Interviewer: The target is bacterial phosphoribosylglycinamide formyltransferase.

Target sequence: MKKIVVLISGSGTNLEAIAKACNNEIIPGSIELVISNKPNVKGLDRAKKYHLMTQIINHQEFESREDFDQALIDEVLAIDPDLVVLAGFMRMLTPTFTNPLAGKLINIHPSLLPEYPGLNTHKQAIENGDLMHGISVHYVDDGLDSGPVIAQGALKIDHSQSETKLINRIHKIEHAIFPKVIADILKGHIYLKNNIVTYNQESHFNSNYMEFFNV

Starting minibinder: RNNKDRVIKINPRDYETYAEAEKDFLRQMEIARKEGDSIEYELYEMALHFLYINIAIDIAAGKKDKL

The predicted pose of the binder on its target:
Amino acid sequence: MKKIVVLISGSGTNLEAIAKACNNEIIPGSIELVISNKPNVKGLDRAKKYHLMTQIINHQEFESREDFDQALIDEVLAIDPDLVVLAGFMRMLTPTFTNPLAGKLINIHPSLLPEYPGLNTHKQAIENGDLMHGISVHYVDDGLDSGPVIAQGALKIDHSQSETKLINRIHKIEHAIFPKVIADILKGHIYLKNNIVTYNQESHFNSNYMEFFNV
Amino acid sequence: RNNKDRVIKINPRDYETYAEAEKDFLRQMEIARKEGDSIEYELYEMALHFLYINIAIDIAAGKKDKL
Repeated sequence: MKKIVVLISGSGTNLEAIAKACNNEIIPGSIELVISNKPNVKGLDRAKKYHLMTQIINHQEFESREDFDQALIDEVLAIDPDLVVLAGFMRMLTPTFTNPLAGKLINIHPSLLPEYPGLNTHKQAIENGDLMHGISVHYVDDGLDSGPVIAQGALKIDHSQSETKLINRIHKIEHAIFPKVIADILKGHIYLKNNIVTYNQESHFNSNYMEFFNV
Repeated sequence: RNNKDRVIKINPRDYETYAEAEKDFLRQMEIARKEGDSIEYELYEMALHFLYINIAIDIAAGKKDKL
């Protein structure tokens, strides 16, 4: 059974989608630990609903980003996970955390990278009048949302609709794609080699993969 | 199975050339238009937009094998 650690900062809707996929055996793995950098977030309630072990490591209790990242990596390595998943984790991580997890650390970002790294992606896509918006699943390196992209999903923006409605549509895309990527990685169908995402013939994905959704 | 939440999977690099991908996407859009399938039309409209993004990326990178 493959071991997963999930890091969250908030609502945990992707955590819930991953937990469901593990329970349904779509993901051949188990979530061994959920770490939140914030107390009292909905994602912790969702983790408890799924009987997942949780830990709070509050970044505000540390003097530096590196001290926080060291505490974080110590807890992660104690699990010895096969995959570490950032699912709404809102802090930029240093090499102290990322280096020991090279090839084992992935994130989901709510933009069609390289567009809109960082925060407020939905607002930026709307304000710029973009045709499409979406999500990117990627391996994590030292940069802001800059590691190699694994897969993307897109929808057409309805500029007559609210940002809140766009966000909810984006969640549907995230929940369709993220568990499938995780499953393919844990099955060995996707891996990182020389900083290039490699897909075998069993993978549901390939390079420059895009799914287009009407949601 | 959900007709309201349809998905298509597109990789423009699965075509021998981007011109062949463009031709296919435009054909699919025309079929969808004739059948009144606004969902399928929208999906291929997005695919066509993504194709033009890939063309721009390849030009910027000096790649010519799909152009």

All structures and binding changes here are computed predictions, unconfirmed by measurement.

The first step is Met46Ile in the binder. What happens?

Designer: Met46, in the binder's second helix, rests against the target's Met132, Leu155, Lys156 and Phe212. Isoleucine ranks far lower, so the starting design remains the reference, the best design so far. No reliable pose emerges, perhaps because a shorter, branched side chain cannot reach across this patch as flexible methionine does.

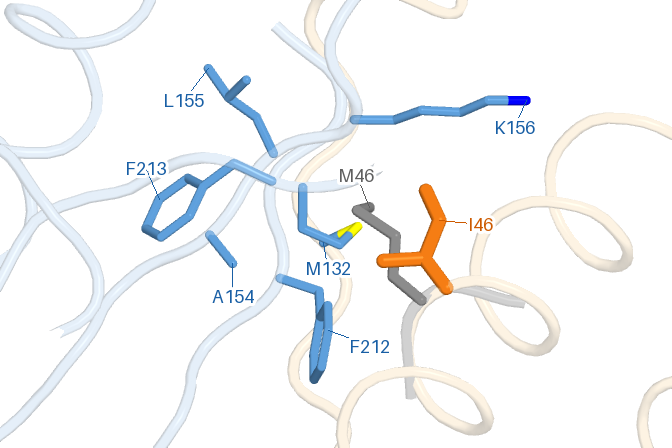
Met46Ile near target Met132, Leu155, Lys156 and Phe212, with the old side chain gray, the new one orange and target residues blue. In every panel, a dashed line is a polar contact in that particular model; the text goes by what most predictions agree on, which may be fewer bonds.

Interviewer: What about Asp5Val with Ala47Trp?

Designer: Asp5, in a binder loop, touches target Val215, and Ala47, in the second helix, touches target Phe212. The pair is predicted to weaken binding greatly and is dropped. The binder cannot be placed with confidence. Tryptophan may crowd Phe212, but either substitution could be responsible.

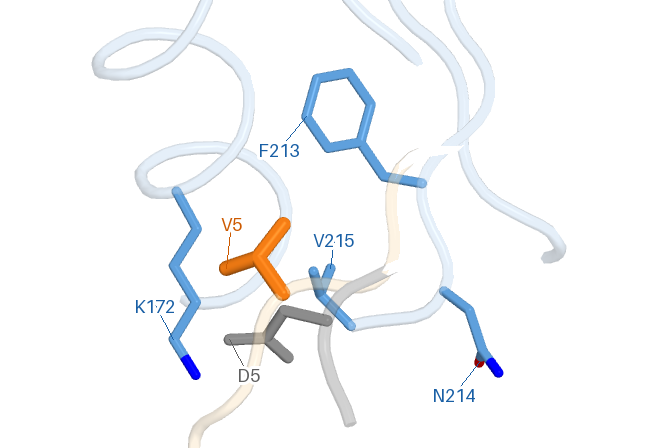
Asp5Val beside target Lys172, Asn214 and Val215.

Interviewer: How does Arg13Asp fare?

Designer: Loop residue Arg13 only grazes target Asn208. The variant ranks far higher and becomes the reference. Aspartate lies against Asn208 and hydrogen-bonds to it, which suggests that a short acceptor suits this polar loop better than a long, positive side chain.

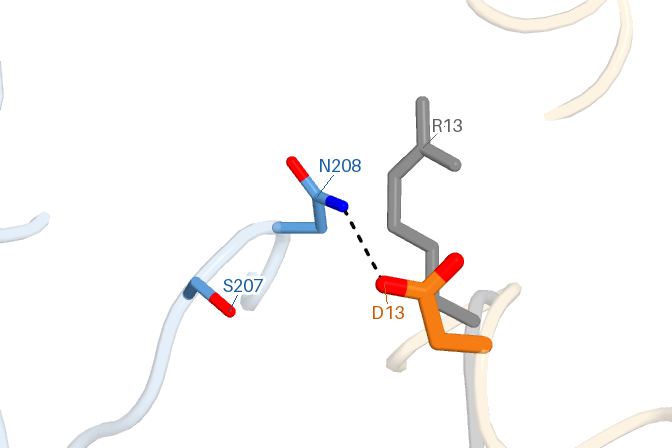
Arg13Asp with target Ser207 and Asn208.

Interviewer: And Arg6Ala together with Lys9Arg?

Designer: Both lie on the binder's strand. Arg6 pairs its backbone with target Asn214, while Lys9 touches target Tyr209 and Glu211, near the like-charged Lys180. The combination is expected to hurt badly, so the reference stays. With no dependable pose, contacts cannot tell us which substitution matters.

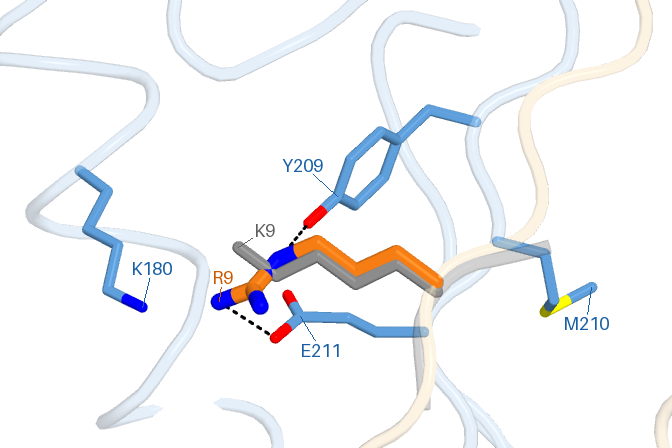
Lys9Arg among target Lys180, Tyr209 and Glu211.

Interviewer: What does Val7Ser do?

Designer: Val7, also on the strand, leans on target Glu211 and Phe213. Serine is predicted to strengthen binding and is carried forward. It keeps both contacts and adds a hydrogen bond to Glu211, a likely source of the gain. Elsewhere, binder Asp5 gains a salt bridge to target Lys172 and binder Glu42 a hydrogen bond to target Asn214. Binder Lys9 is no longer close to Lys180, though binder Asn11 loses some contacts.

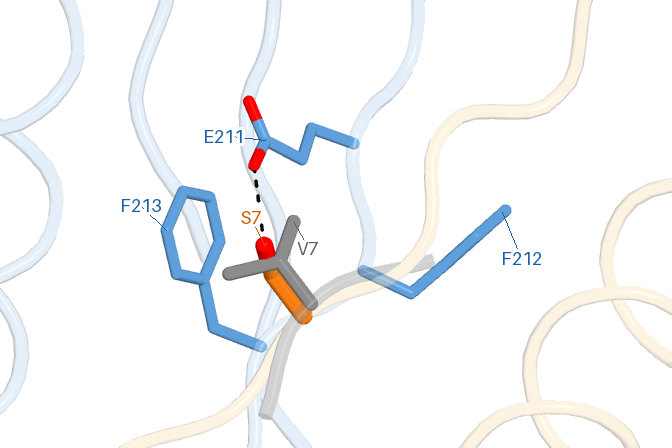
Val7Ser beside target Glu211, Phe212 and Phe213.

Interviewer: And Ser7Asn at the same position?

Designer: Replacing the serine that bonds to target Glu211 and touches Phe213 gives a design that ranks far lower, so Ser7 stays. Asparagine makes the same contacts, and binder Glu45 even gains a salt bridge to target Lys156. The contacts leave this result unexplained.

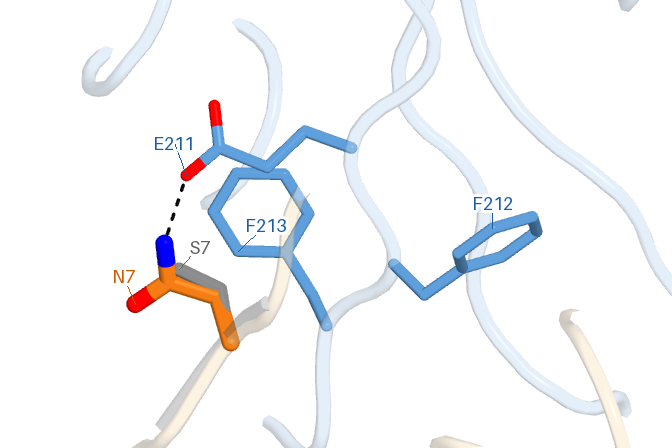
Ser7Asn with target Glu211, Phe212 and Phe213.

Interviewer: What comes of Lys9Met?

Designer: Lys9 lies along target Tyr209 and Glu211. Methionine is predicted to diminish binding sharply and is not kept. It still touches Tyr209 but loses Glu211. Lysine's charged tip may suit that acidic neighbor, although no salt bridge is modelled.

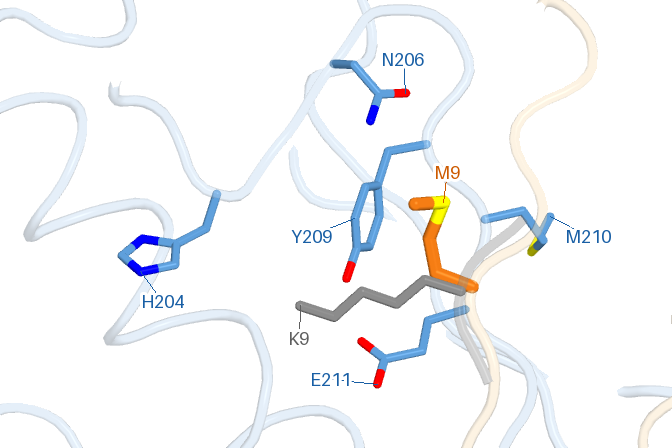
Lys9Met near target Asn206, Tyr209 and Glu211.

Interviewer: Suppose Met46Ile comes with Ala47Tyr?

Designer: Both original residues touch target Phe212, and Met46 also reaches Met132, Leu155 and Lys156. This variant is expected to be a much weaker binder and is set aside. It has no trustworthy pose. Met46Ile alone behaves similarly, so tyrosine offers no rescue, and its own effect is unknown.

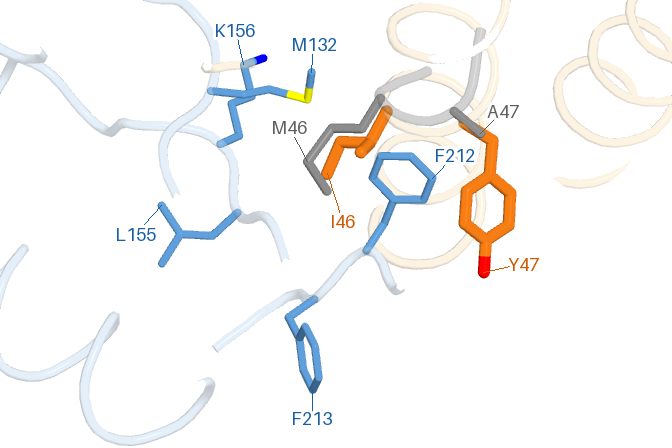
Met46Ile and Ala47Tyr, laid onto the earlier design's pose, near target Met132, Lys156 and Phe212.

Interviewer: How about Phe50Gln with Ile57Arg?

Designer: In the second helix, Phe50 contacts target Met132, Met210 and Phe212, while Ile57 has no lasting partner. The pair is expected to help, and both enter the reference. Gln50 keeps the same neighbors, Arg57 makes no steady contact here, and binder Glu45 gains a salt bridge to target Lys156. Shedding exposed hydrophobic surface may contribute, but neither substitution can take the credit alone.

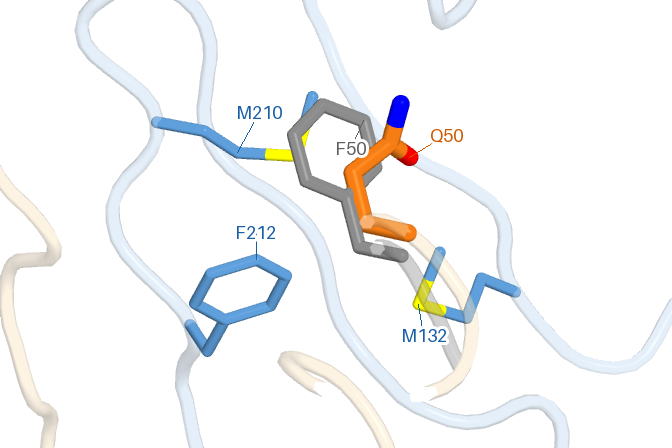
Phe50Gln against target Met132, Met210 and Phe212.

Interviewer: What happens with Lys9Met plus Ala47Ile?

Designer: Lys9 meets target Tyr209 and Glu211, and Ala47 meets target Phe212. The design ranks far lower, leaving the reference unchanged. The binder adopts a different pose in which neither new residue holds a contact. Methionine is already unfavorable alone, so any added cost of isoleucine's bulk is uncertain.

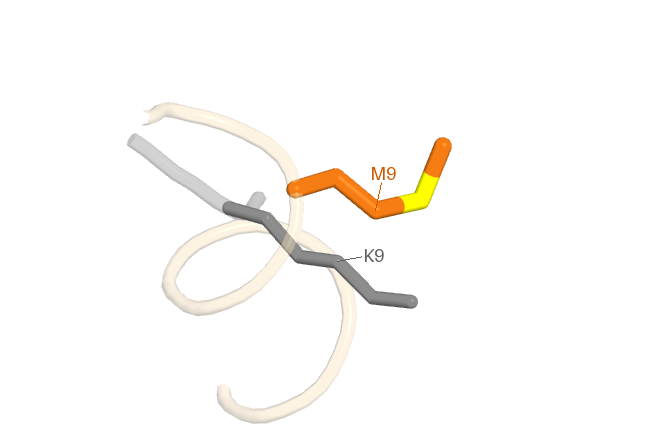
Lys9Met, with the old binder laid onto the new pose and no target residue close enough to draw.

Interviewer: And Lys9Leu by itself?

Designer: Replacing that same lysine beside target Tyr209 and Glu211 is predicted to weaken binding greatly, so Lys9 remains. The pose changes again, and leucine finds no stable partner. Taken with methionine, this suggests that a hydrophobic chain is not enough here.

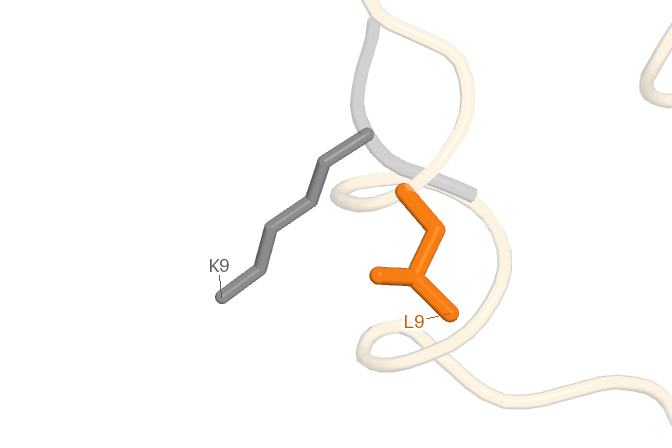
Lys9Leu, with the old binder laid onto the new pose and no target residue within drawing range.

Interviewer: What do Ile8Leu and Pro12Phe do together?

Designer: Strand residue Ile8 pairs its backbone with target Phe212 and also rests against it. Pro12, in the loop, just brushes target Asn206, Ser207 and Asn208. This step is predicted to boost binding and gives the new reference.

Leu8 keeps only the backbone bond. Phe12 forms a backbone hydrogen bond with Asn208 and nestles against Asn208 and Phe212, while binder Asp13 gains a hydrogen bond to Ser207. The longer backbone pairing may outweigh the loss of binder Glu42's hydrogen bond and Glu45's salt bridge, and Lys9's return toward target Lys180. Neither substitution is isolated here.

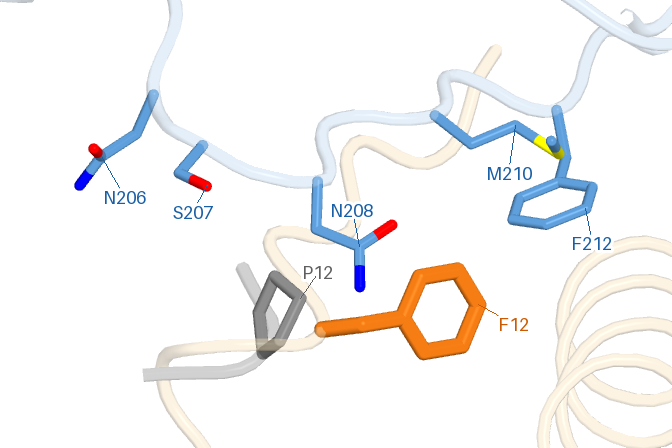
Pro12Phe near target Asn206, Ser207, Asn208 and Phe212.

Interviewer: Where does Leu8Val land?

Designer: Leu8 holds target Phe212 through its backbone. Valine ranks about the same, so leucine stays. The bond persists, as expected of an interaction that needs no particular side chain, and binder Asn11 adds a hydrogen bond to target Asn206's backbone.

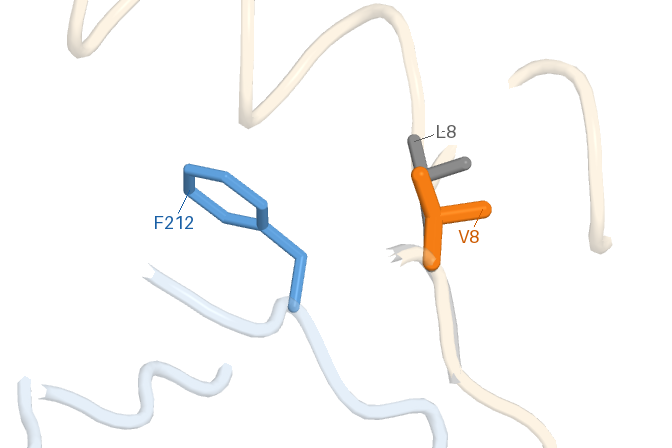
Leu8Val beside target Phe212.

Interviewer: What about Glu42Gln?

Designer: Glu42, in the second helix, lies against target Lys156 and forms a salt bridge with it. Predicted binding is essentially unchanged, and the reference stands. Glutamine keeps the contact without the bridge, implying that this charge pair contributes little.

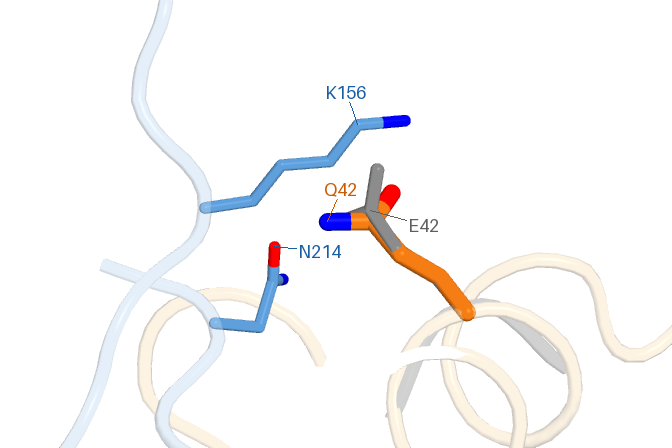
Glu42Gln with target Lys156 and Asn214.

Interviewer: And Asp13Arg combined with Met46Arg?

Designer: Asp13 hydrogen-bonds to target Ser207 and Asn208, while Met46 covers target Met132, Leu155, Lys156 and Phe212. The pair is expected to hurt severely and is discarded. No convincing pose is found. Both are plausible causes: one reverses a favorable substitution, and the other puts positive charge into a largely hydrophobic patch beside Lys156.

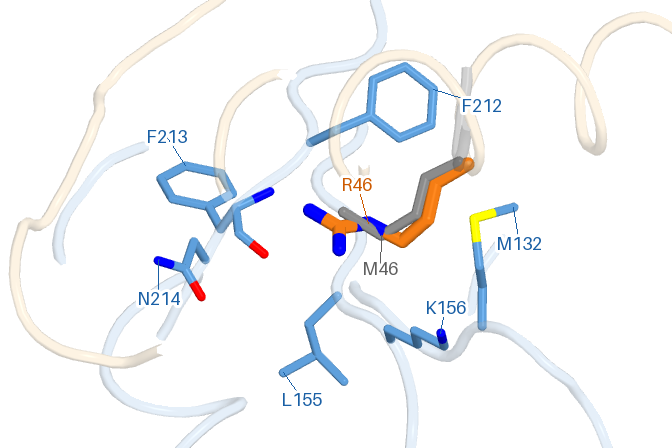
Met46Arg, laid onto the earlier design's pose, among target Met132, Leu155, Lys156 and Phe212.

Interviewer: How do Lys9Tyr and Glu42Asp fare?

Designer: Lys9 touches target Tyr209 and Glu211 near Lys180, and Glu42 bridges to target Lys156. The variant ranks lower and is not adopted. Asp42 preserves the bridge. Tyr9 keeps Tyr209 and hydrogen-bonds to target Asn206, but loses Glu211. Binder Ile10 and Phe12 also lose their backbone bonds to target Met210 and Asn208, so frayed pairing may explain the decline.

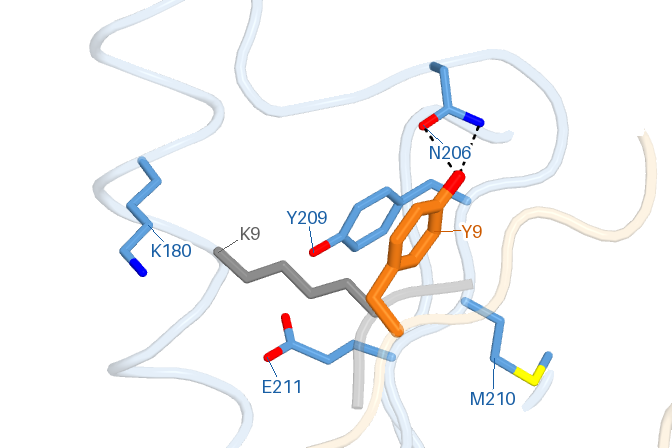
Lys9Tyr near target Lys180, Asn206, Tyr209 and Glu211.

Interviewer: What of Ile at position 8 again, as Leu8Ile with Glu30Asp?

Designer: Leu8 has its backbone bond to target Phe212, while Glu30, in the first helix, has no regular target contact. The two designs rank about level, so the reference holds. Ile8 keeps the bond and regains its packing against Phe212, and Asp30 stays unengaged. This tolerance at position 8 hints that Pro12Phe drives the earlier paired gain.

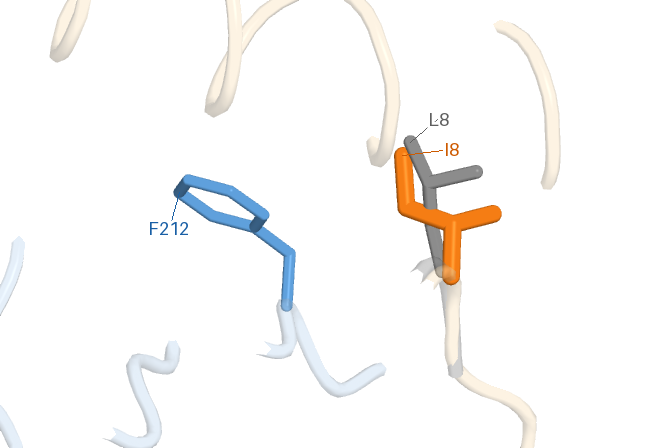
Leu8Ile next to target Phe212.

Interviewer: And Leu43Tyr?

Designer: Leu43, in the second helix, sits against target Phe212, Phe213 and Asn214. The tyrosine variant is expected to be a far weaker binder, so leucine is retained. Tyrosine has the same neighbors, but binder Phe12 loses its backbone bond and packing with target Asn208. The larger ring may shift the binder, at a cost that new polar contacts from binder Asn11 and Glu45 do not repay.

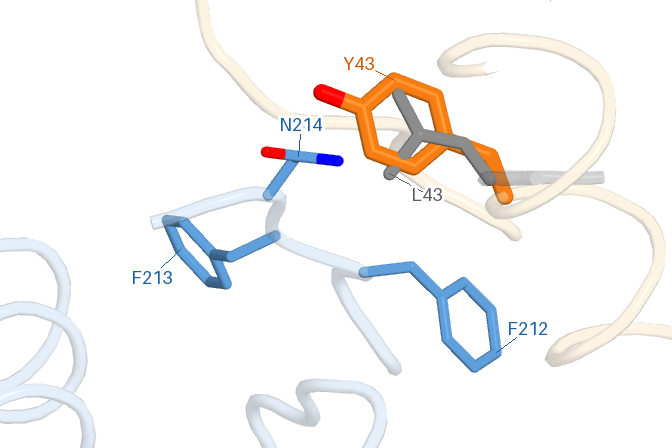
Leu43Tyr against target Phe212, Phe213 and Asn214.

Interviewer: Which design is best overall?

Designer: The reference carrying Val7Ser, Ile8Leu, Pro12Phe, Arg13Asp, Phe50Gln and Ile57Arg. It ranks far higher than the start, and its interface is predicted with confidence.

Final sequence: RNNKDRSLKINFDDYETYAEAEKDFLRQMEIARKEGDSIEYELYEMALHQLYINIARDIAAGKKDKL

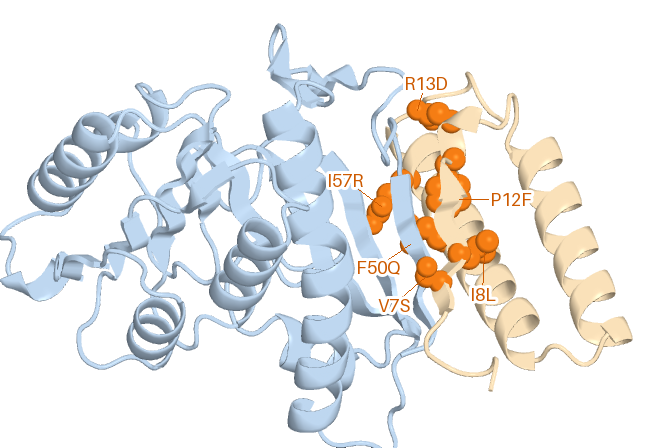
The whole final complex, with the target pale blue, the binder pale orange and side chains that differ from the start as orange spheres.

Interviewer: So what does this target want from a binder?

Designer: The predictions favor backbone pairing along the target's terminal strand and adjoining loop, with binder positions 6, 8, 10 and 12 bonded to target Asn214, Phe212, Met210 and Asn208. Along that stretch they favor serine at 7 for target Glu211, lysine at 9 beside target Tyr209 and Glu211, probably phenylalanine at 12, and aspartate at 13 for target Ser207 and Asn208. Position 8 accepts leucine, isoleucine or valine.

They also favor a helix covering target Phe212, with leucine at 43, flexible methionine at 46 and probably a small residue at 47, though larger ones appear there only alongside other substitutions. Position 42 needs no charge. Gln50 and Arg57 are favored as a pair, and in the final model Arg57 touches target Pro114 and forms a salt bridge with Glu115.

The predictions disfavor asparagine at 7, hydrophobic replacements at 9, arginine at 13, tyrosine at 43 and isoleucine at 46. They also argue against trading backbone pairing for extra side-chain bonds, since both variants that lose the backbone bond to target Asn208 rank lower despite gaining polar contacts.